The target was an acyl carrier protein from Alphaproteobacteria: MAIADVNDILFKLSGIAAEHFGVAGLQLRESTTAADVPGWDSIAHIQLMLRVEEEFGIRFKTVEIGGVQNVGELARRVMDHLRQ

The starting binder was an antibody Fv, its heavy (HC) and light (LC) chains each numbered sequentially: VH: EVQLVESGGGLVQPGGSLRLSCAASGFDLLYFIISWVRQAPGKGLEWVASILGYVGSTDYADSVKGRFTISADTSKNTAYLQMNSLRAEDTAVYYCARIQIMELPIDLWGQGTLVTVSS VL: DIQMTQSPSSLSASVGDRVTITCRASQDISSSLAWYQQKPGKAPKLLIYSASTLQSGVPSRFSGSGSGTDFTLTISSLQPEDFATYYCQQSYTSSLTFGQGTKVEIK

The predicted pose of the binder on its target:
Amino acid sequence: MAIADVNDILFKLSGIAAEHFGVAGLQLRESTTAADVPGWDSIAHIQLMLRVEEEFGIRFKTVEIGGVQNVGELARRVMDHLRQ
Amino acid sequence: EVQLVESGGGLVQPGGSLRLSCAASGFDLLYFIISWVRQAPGKGLEWVASILGYVGSTDYADSVKGRFTISADTSKNTAYLQMNSLRAEDTAVYYCARIQIMELPIDLWGQGTLVTVSS
Amino acid sequence: DIQMTQSPSSLSASVGDRVTITCRASQDISSSLAWYQQKPGKAPKLLIYSASTLQSGVPSRFSGSGSGTDFTLTISSLQPEDFATYYCQQSYTSSLTFGQGTKVEIK
């Protein structure tokens, strides 16, 4: 799936995260961190990143799976992989 | 106690092979990035390779791609570095390192194992 | 690869001095920077991660600041146990890179 801008990616990420964390209506912003979402620990994060890979048809490198300080960084990494 | 213990270092001739082990205790290595970081005598730190066992993803420094292989055996809670086609510039103390997933610091280092590549 | 340049390469200081070490990244790495301390014959030890977060158990005289490309490690009042080599390290890309190190020596 080709997504043209960060808002389209944030919308898809919000749906993935809402299902993953069981938080209905969860809307992610660029500033959202793992601390802002209940249940977002290290294991849940790894599993979330695998879901993101599946949904967007991309593959993250090891540091890319872990090193996401906020959702804005995640969205930019997804965009970078989609433009490759 | 939470620790990493390296083994398998030694003296080897150029073109030779060596296998390093990194045994983890006090935590499950599956849920961390495990890395090898080396330090040549009197020099700085250089990242070599990483593995995230839960996913099986690996990454390598350009200087070792095609020659080194990182792997993990989660049933033994141990990571490995298979080093082939060794060169003099691979001479270093090799540290095993644990990287926290969320913030990515190396918060645990082993004691290091010395690899010397010399004729 | 992202180049990490530390300044100075070495410095001499006395117990009680304020010590400042800088680290410059060749591109924007946001706050994805850690600082390590290494004493001779020992493995490195984590001091600060995410540019400014103090690792548990590290004395409060250590602090970090900066974001983007310019980062600073400060030791507010140098103690005898702080004579060591200090490294910065970026984790913004999977090709992790360290600065070349800064040796802090007794004056």

The site comprised a helical stretch of the target from Ser42 to Leu50 and the helices and loops from Lys61 to Arg77; residues without an HC or LC prefix are the target's. HC spanned both regions, while LC met the second. Every structure, and every gain, loss or lack of change described here, was computed rather than measured.

The first variant had valine in place of HC Ile33, which rested against Thr62. Predicted binding was reduced. Valine still reached Thr62, but contacts shifted around Ser42, Ile46 and Gln47, suggesting that the shorter side chain altered how HC was seated.

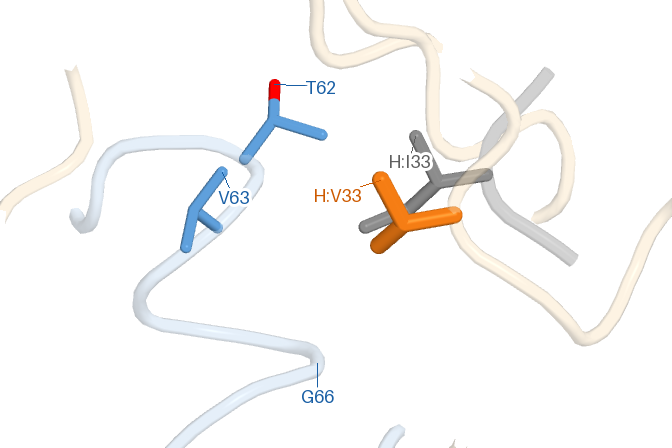
Valine (orange) in place of HC Ile33 (gray), with target residues Thr62, Val63 and Gly66 in blue. Here and below, any dashes link polar atoms that lie close in one sampled model; the text goes by what most predictions agree on, which may be fewer bonds.

Aspartate in place of LC Ser31, which only grazed Gln69, left computed binding essentially unchanged. The aspartate hydrogen-bonded to Gln69, perhaps gaining no more than it cost to strip water from its charge.

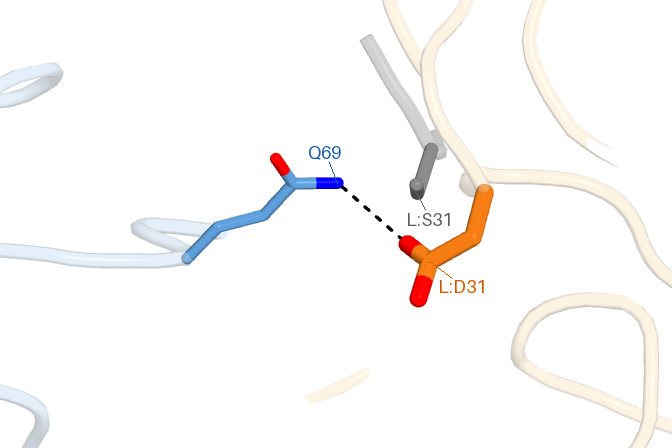
Aspartate in place of LC Ser31, with Gln69.

The next variant put glutamine in place of both HC Asp59, which hydrogen-bonded to the backbone and side chain of Thr62, and LC Ser94, which lay against Lys61 and Val63. The predicted loss was large. The binder could not be placed reliably, and neither mutation could be blamed alone.

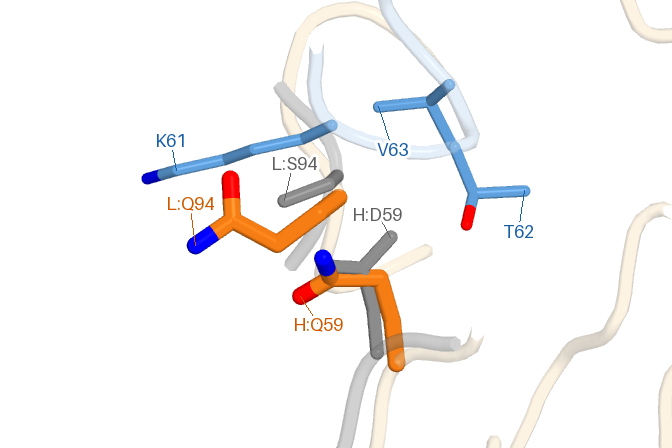
Glutamine in place of HC Asp59 and LC Ser94, with Lys61, Thr62 and Val63.

Arginine was then tried in place of both HC Ile33, beside Thr62, and LC Ser32, at the fringe of Gln69. Computed binding went down sharply, leaving no dependable model of the complex. Long, charged side chains may have been hard to accommodate.

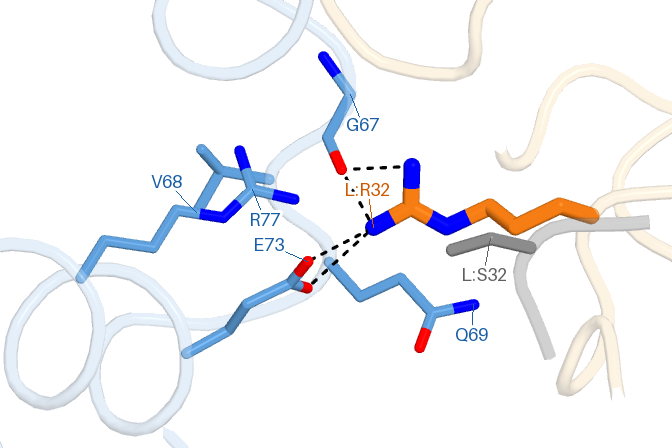
Arginine in place of LC Ser32, with Gln69, Glu73 and Arg77.

Isoleucine in place of LC Ser94, the neighbor of Lys61 and Val63, was predicted to impair binding severely. There were no trustworthy contacts to inspect, but the position plausibly lacked room for a bulky hydrophobic residue.

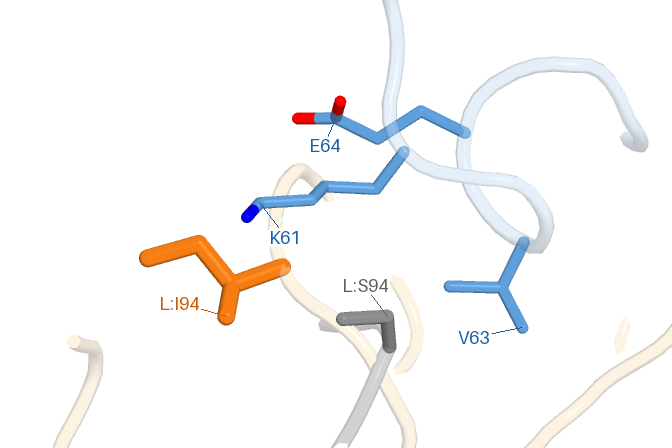
Isoleucine in place of LC Ser94, with Lys61, Val63 and Glu64.

Another variant combined arginine in place of HC Ile33, next to Thr62, with tryptophan in place of LC Tyr92, whose backbone hydrogen-bonded to Arg77. The pair was expected to hurt greatly, and the binder's position became uncertain. Suspicion fell on the recurring HC arginine, although it was never tested alone.

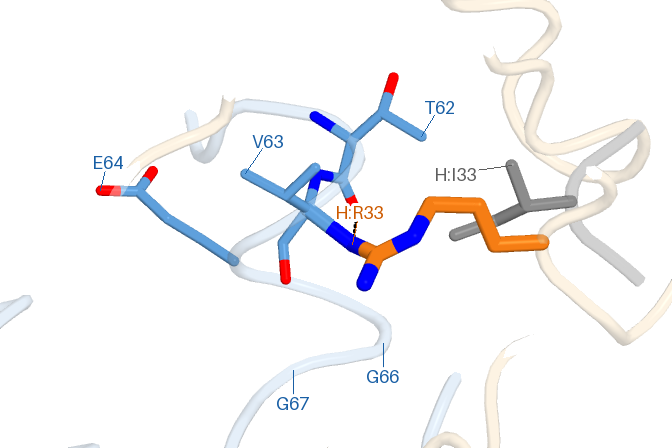
Arginine in place of HC Ile33, with Thr62, Val63 and Glu64.

With glutamate in place of HC Asp59, the hydrogen-bonding partner of Thr62, predicted binding was about the same. Glutamate stayed against Thr62 without those bonds, so they appeared dispensable, at least with the charge retained. The starting sequence remained the best design so far.

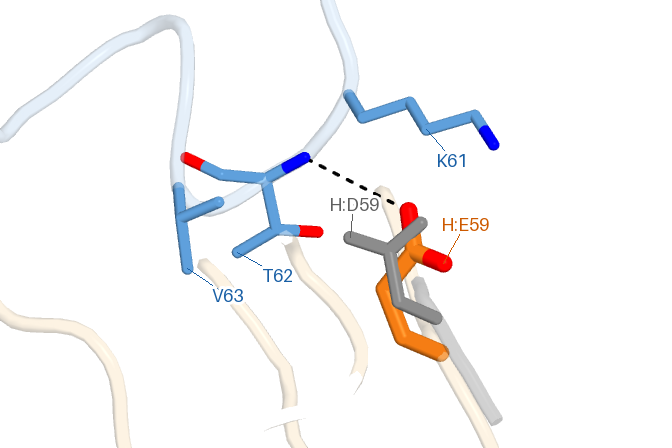
Glutamate in place of HC Asp59, with Lys61, Thr62 and Val63.

In CDR-H3, leucine was introduced in place of HC Met102, which touched Ser42 and His45. Computed binding went up, making this the best design so far. Leucine nestled against Ala34, Asp41 and His45, and its backbone hydrogen-bonded to that of Gly66. Elsewhere, HC Ser57 and the backbone of HC Thr58 gained hydrogen bonds to Thr62. The branched, less flexible side chain may have seated the loop better, and it was carried forward.

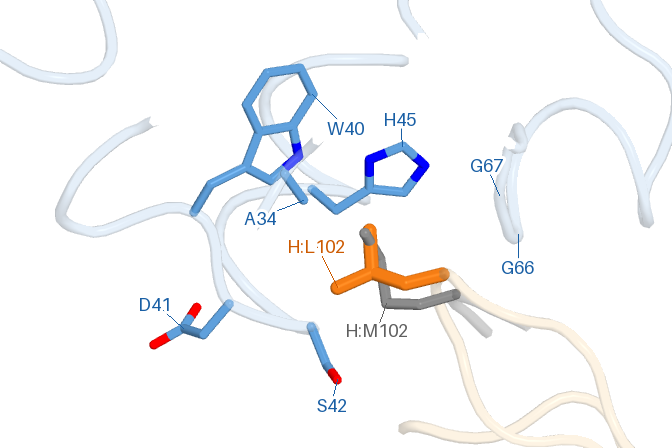
Leucine in place of HC Met102, with Ala34, Asp41, His45 and Gly66.

On this background, tryptophan stood in place of HC Ile33, which now touched Thr62 and Val63. Predicted binding was greatly reduced, and no credible arrangement emerged. Taken with the valine and arginine variants, this suggested a space closely matched to isoleucine.

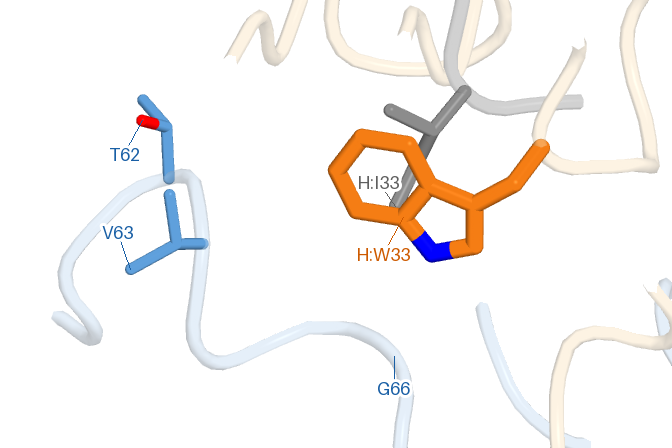
Tryptophan in place of HC Ile33, with Thr62, Val63 and Gly66.

Serine in place of HC Leu102, which contacted Ala34, Asp41, His45 and the Gly66 backbone, brought a predicted loss. Serine made no lasting contact with the target, and the hydrogen bond from HC Tyr54 to Gln47 disappeared, as did those from HC Ser57 and HC Thr58 to Thr62. Anchoring the loop probably required hydrophobic bulk.

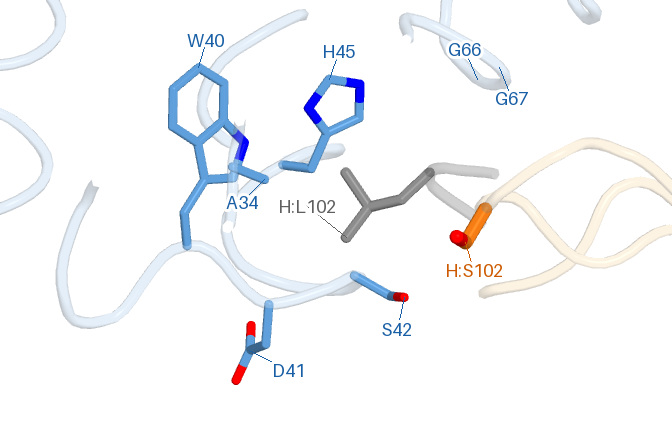
Serine in place of HC Leu102, with Ala34, Asp41, His45 and Gly66.

Asparagine in place of HC Leu104, which covered Gly66 and Gly67, was paired with tyrosine in place of LC Ser32, by then hydrogen-bonded to Gln69. Computed binding went down. Tyrosine lay against Gly67, Gln69 and Glu73 and bonded to the target backbone, whereas asparagine touched only Gly67. Losing nonpolar cover over the glycines may have outweighed the new contacts, although the effects were not separated.

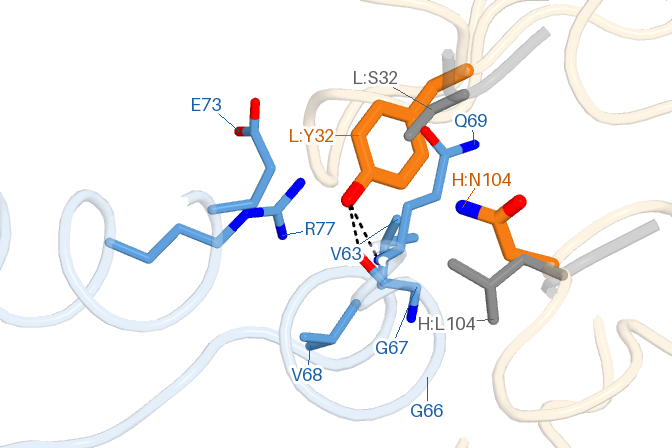
Asparagine in place of HC Leu104 and tyrosine in place of LC Ser32, with Gly66, Gly67, Gln69 and Glu73.

In CDR-H2, alanine in place of HC Leu52, which leaned on Ile65, was predicted to impair binding markedly. The complex could not be modelled with confidence. A methyl group was probably too small to preserve the hydrophobic contact.

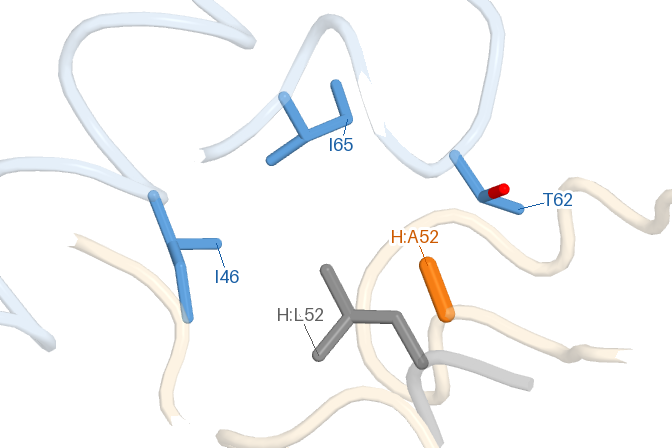
Alanine in place of HC Leu52, with Ile46, Thr62 and Ile65.

Nearby, aspartate was tried in place of HC Tyr54, which lay over Ile46 and hydrogen-bonded to Gln47. A large predicted loss followed. Aspartate scarcely reached Ile46 and made no bond to Gln47; a short, charged group was presumably a poor substitute for a ring on this nonpolar surface.

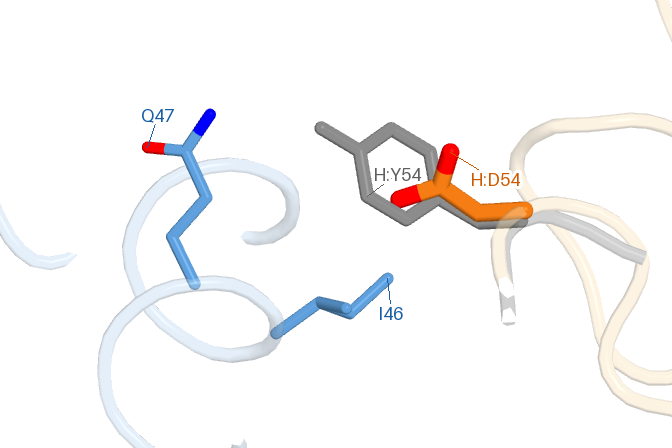
Aspartate in place of HC Tyr54, with Ile46 and Gln47.

Tyrosine in place of LC Ser32, the partner of Gln69, was next combined with proline in place of LC Ser95, which had no persistent target contact. Predicted binding was improved, and both mutations joined HC Leu102 in the best design so far. Tyrosine lay along Gly67, Val68 and Gln69, hydrogen-bonding to their backbone and to Glu73. Proline stayed clear of the target, but LC Thr93 gained a hydrogen bond to Glu64 while LC Ser94 released Val63. The ring may have filled space beyond serine's reach while proline stiffened CDR-L3, but neither could be credited alone.

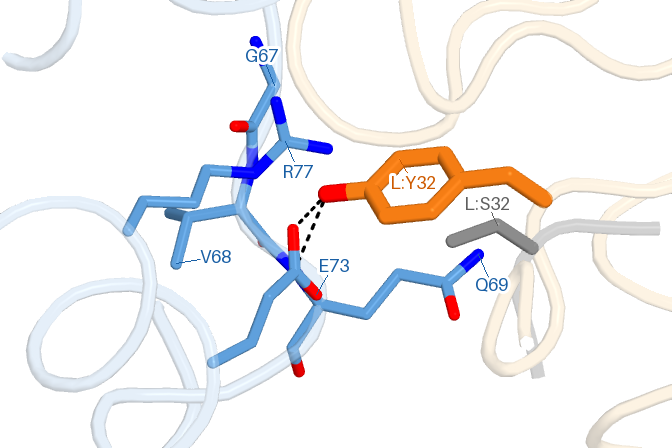
Tyrosine in place of LC Ser32, with Gly67, Val68, Gln69 and Glu73.

With tryptophan in place of LC Ser91, which brushed Val63, computed binding stayed about level. The indole only skimmed Arg77, so its bulk apparently added little useful contact, and it was not kept.

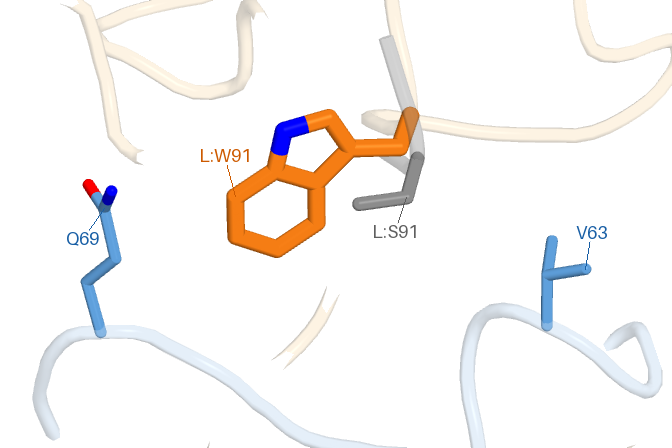
Tryptophan in place of LC Ser91, with Val63 and Gln69.

Phenylalanine in place of HC Leu102, then touching His45 and bonded to Gly66, was tested with threonine in place of LC Ser94, whose backbone bonded to Lys61. Predicted binding was essentially unchanged, and neither was retained. The backbone bonds survived, phenylalanine spread across Ala34, Trp40, Asp41, Ser42, His45 and Val68, and threonine met Val63. However, HC Ile33 and HC Ser57 lost touch with Thr62, possibly offsetting those additions.

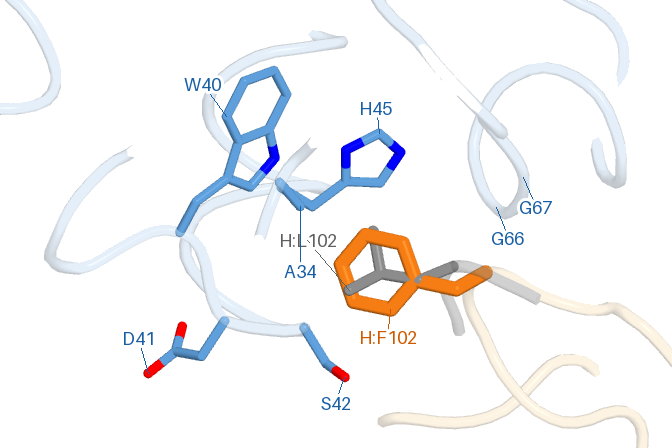
Phenylalanine in place of HC Leu102, with Ala34, Trp40, Asp41, Ser42 and His45.

The best design overall thus carried leucine in place of HC Met102, tyrosine in place of LC Ser32 and proline in place of LC Ser95. Its predicted binding was far better than at the start, with moderate confidence in the modelled interface. Its sequence was: VH: EVQLVESGGGLVQPGGSLRLSCAASGFDLLYFIISWVRQAPGKGLEWVASILGYVGSTDYADSVKGRFTISADTSKNTAYLQMNSLRAEDTAVYYCARIQILELPIDLWGQGTLVTVSS VL: DIQMTQSPSSLSASVGDRVTITCRASQDISSYLAWYQQKPGKAPKLLIYSASTLQSGVPSRFSGSGSGTDFTLTISSLQPEDFATYYCQQSYTSPLTFGQGTKVEIK

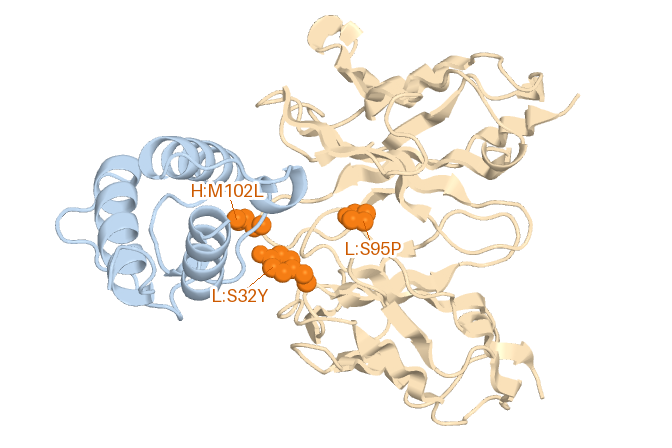
The final complex, with the target pale blue, the binder pale orange and the mutated side chains as orange spheres.

The predictions favored hydrophobic cover for the target's helices and adjoining glycines: HC Leu52 and HC Tyr54 around Ile46, Gln47 and Ile65, a sizeable nonpolar residue such as leucine at HC 102 beside His45, and probably HC Leu104 over Gly66 and Gly67. Thr62 was best served by isoleucine at HC 33, with either acidic residue acceptable at HC 59. On LC, they favored Tyr32 along the target's Gly67 to Gln69 loop in combination with LC Pro95, and a small hydroxyl-bearing residue at LC 94. They argued against resizing HC Ile33, putting a bulky residue at LC 94, or exchanging the hydrophobic anchors for small or polar side chains. Extra hydrogen bonds or wider contact did not by themselves ensure a predicted gain.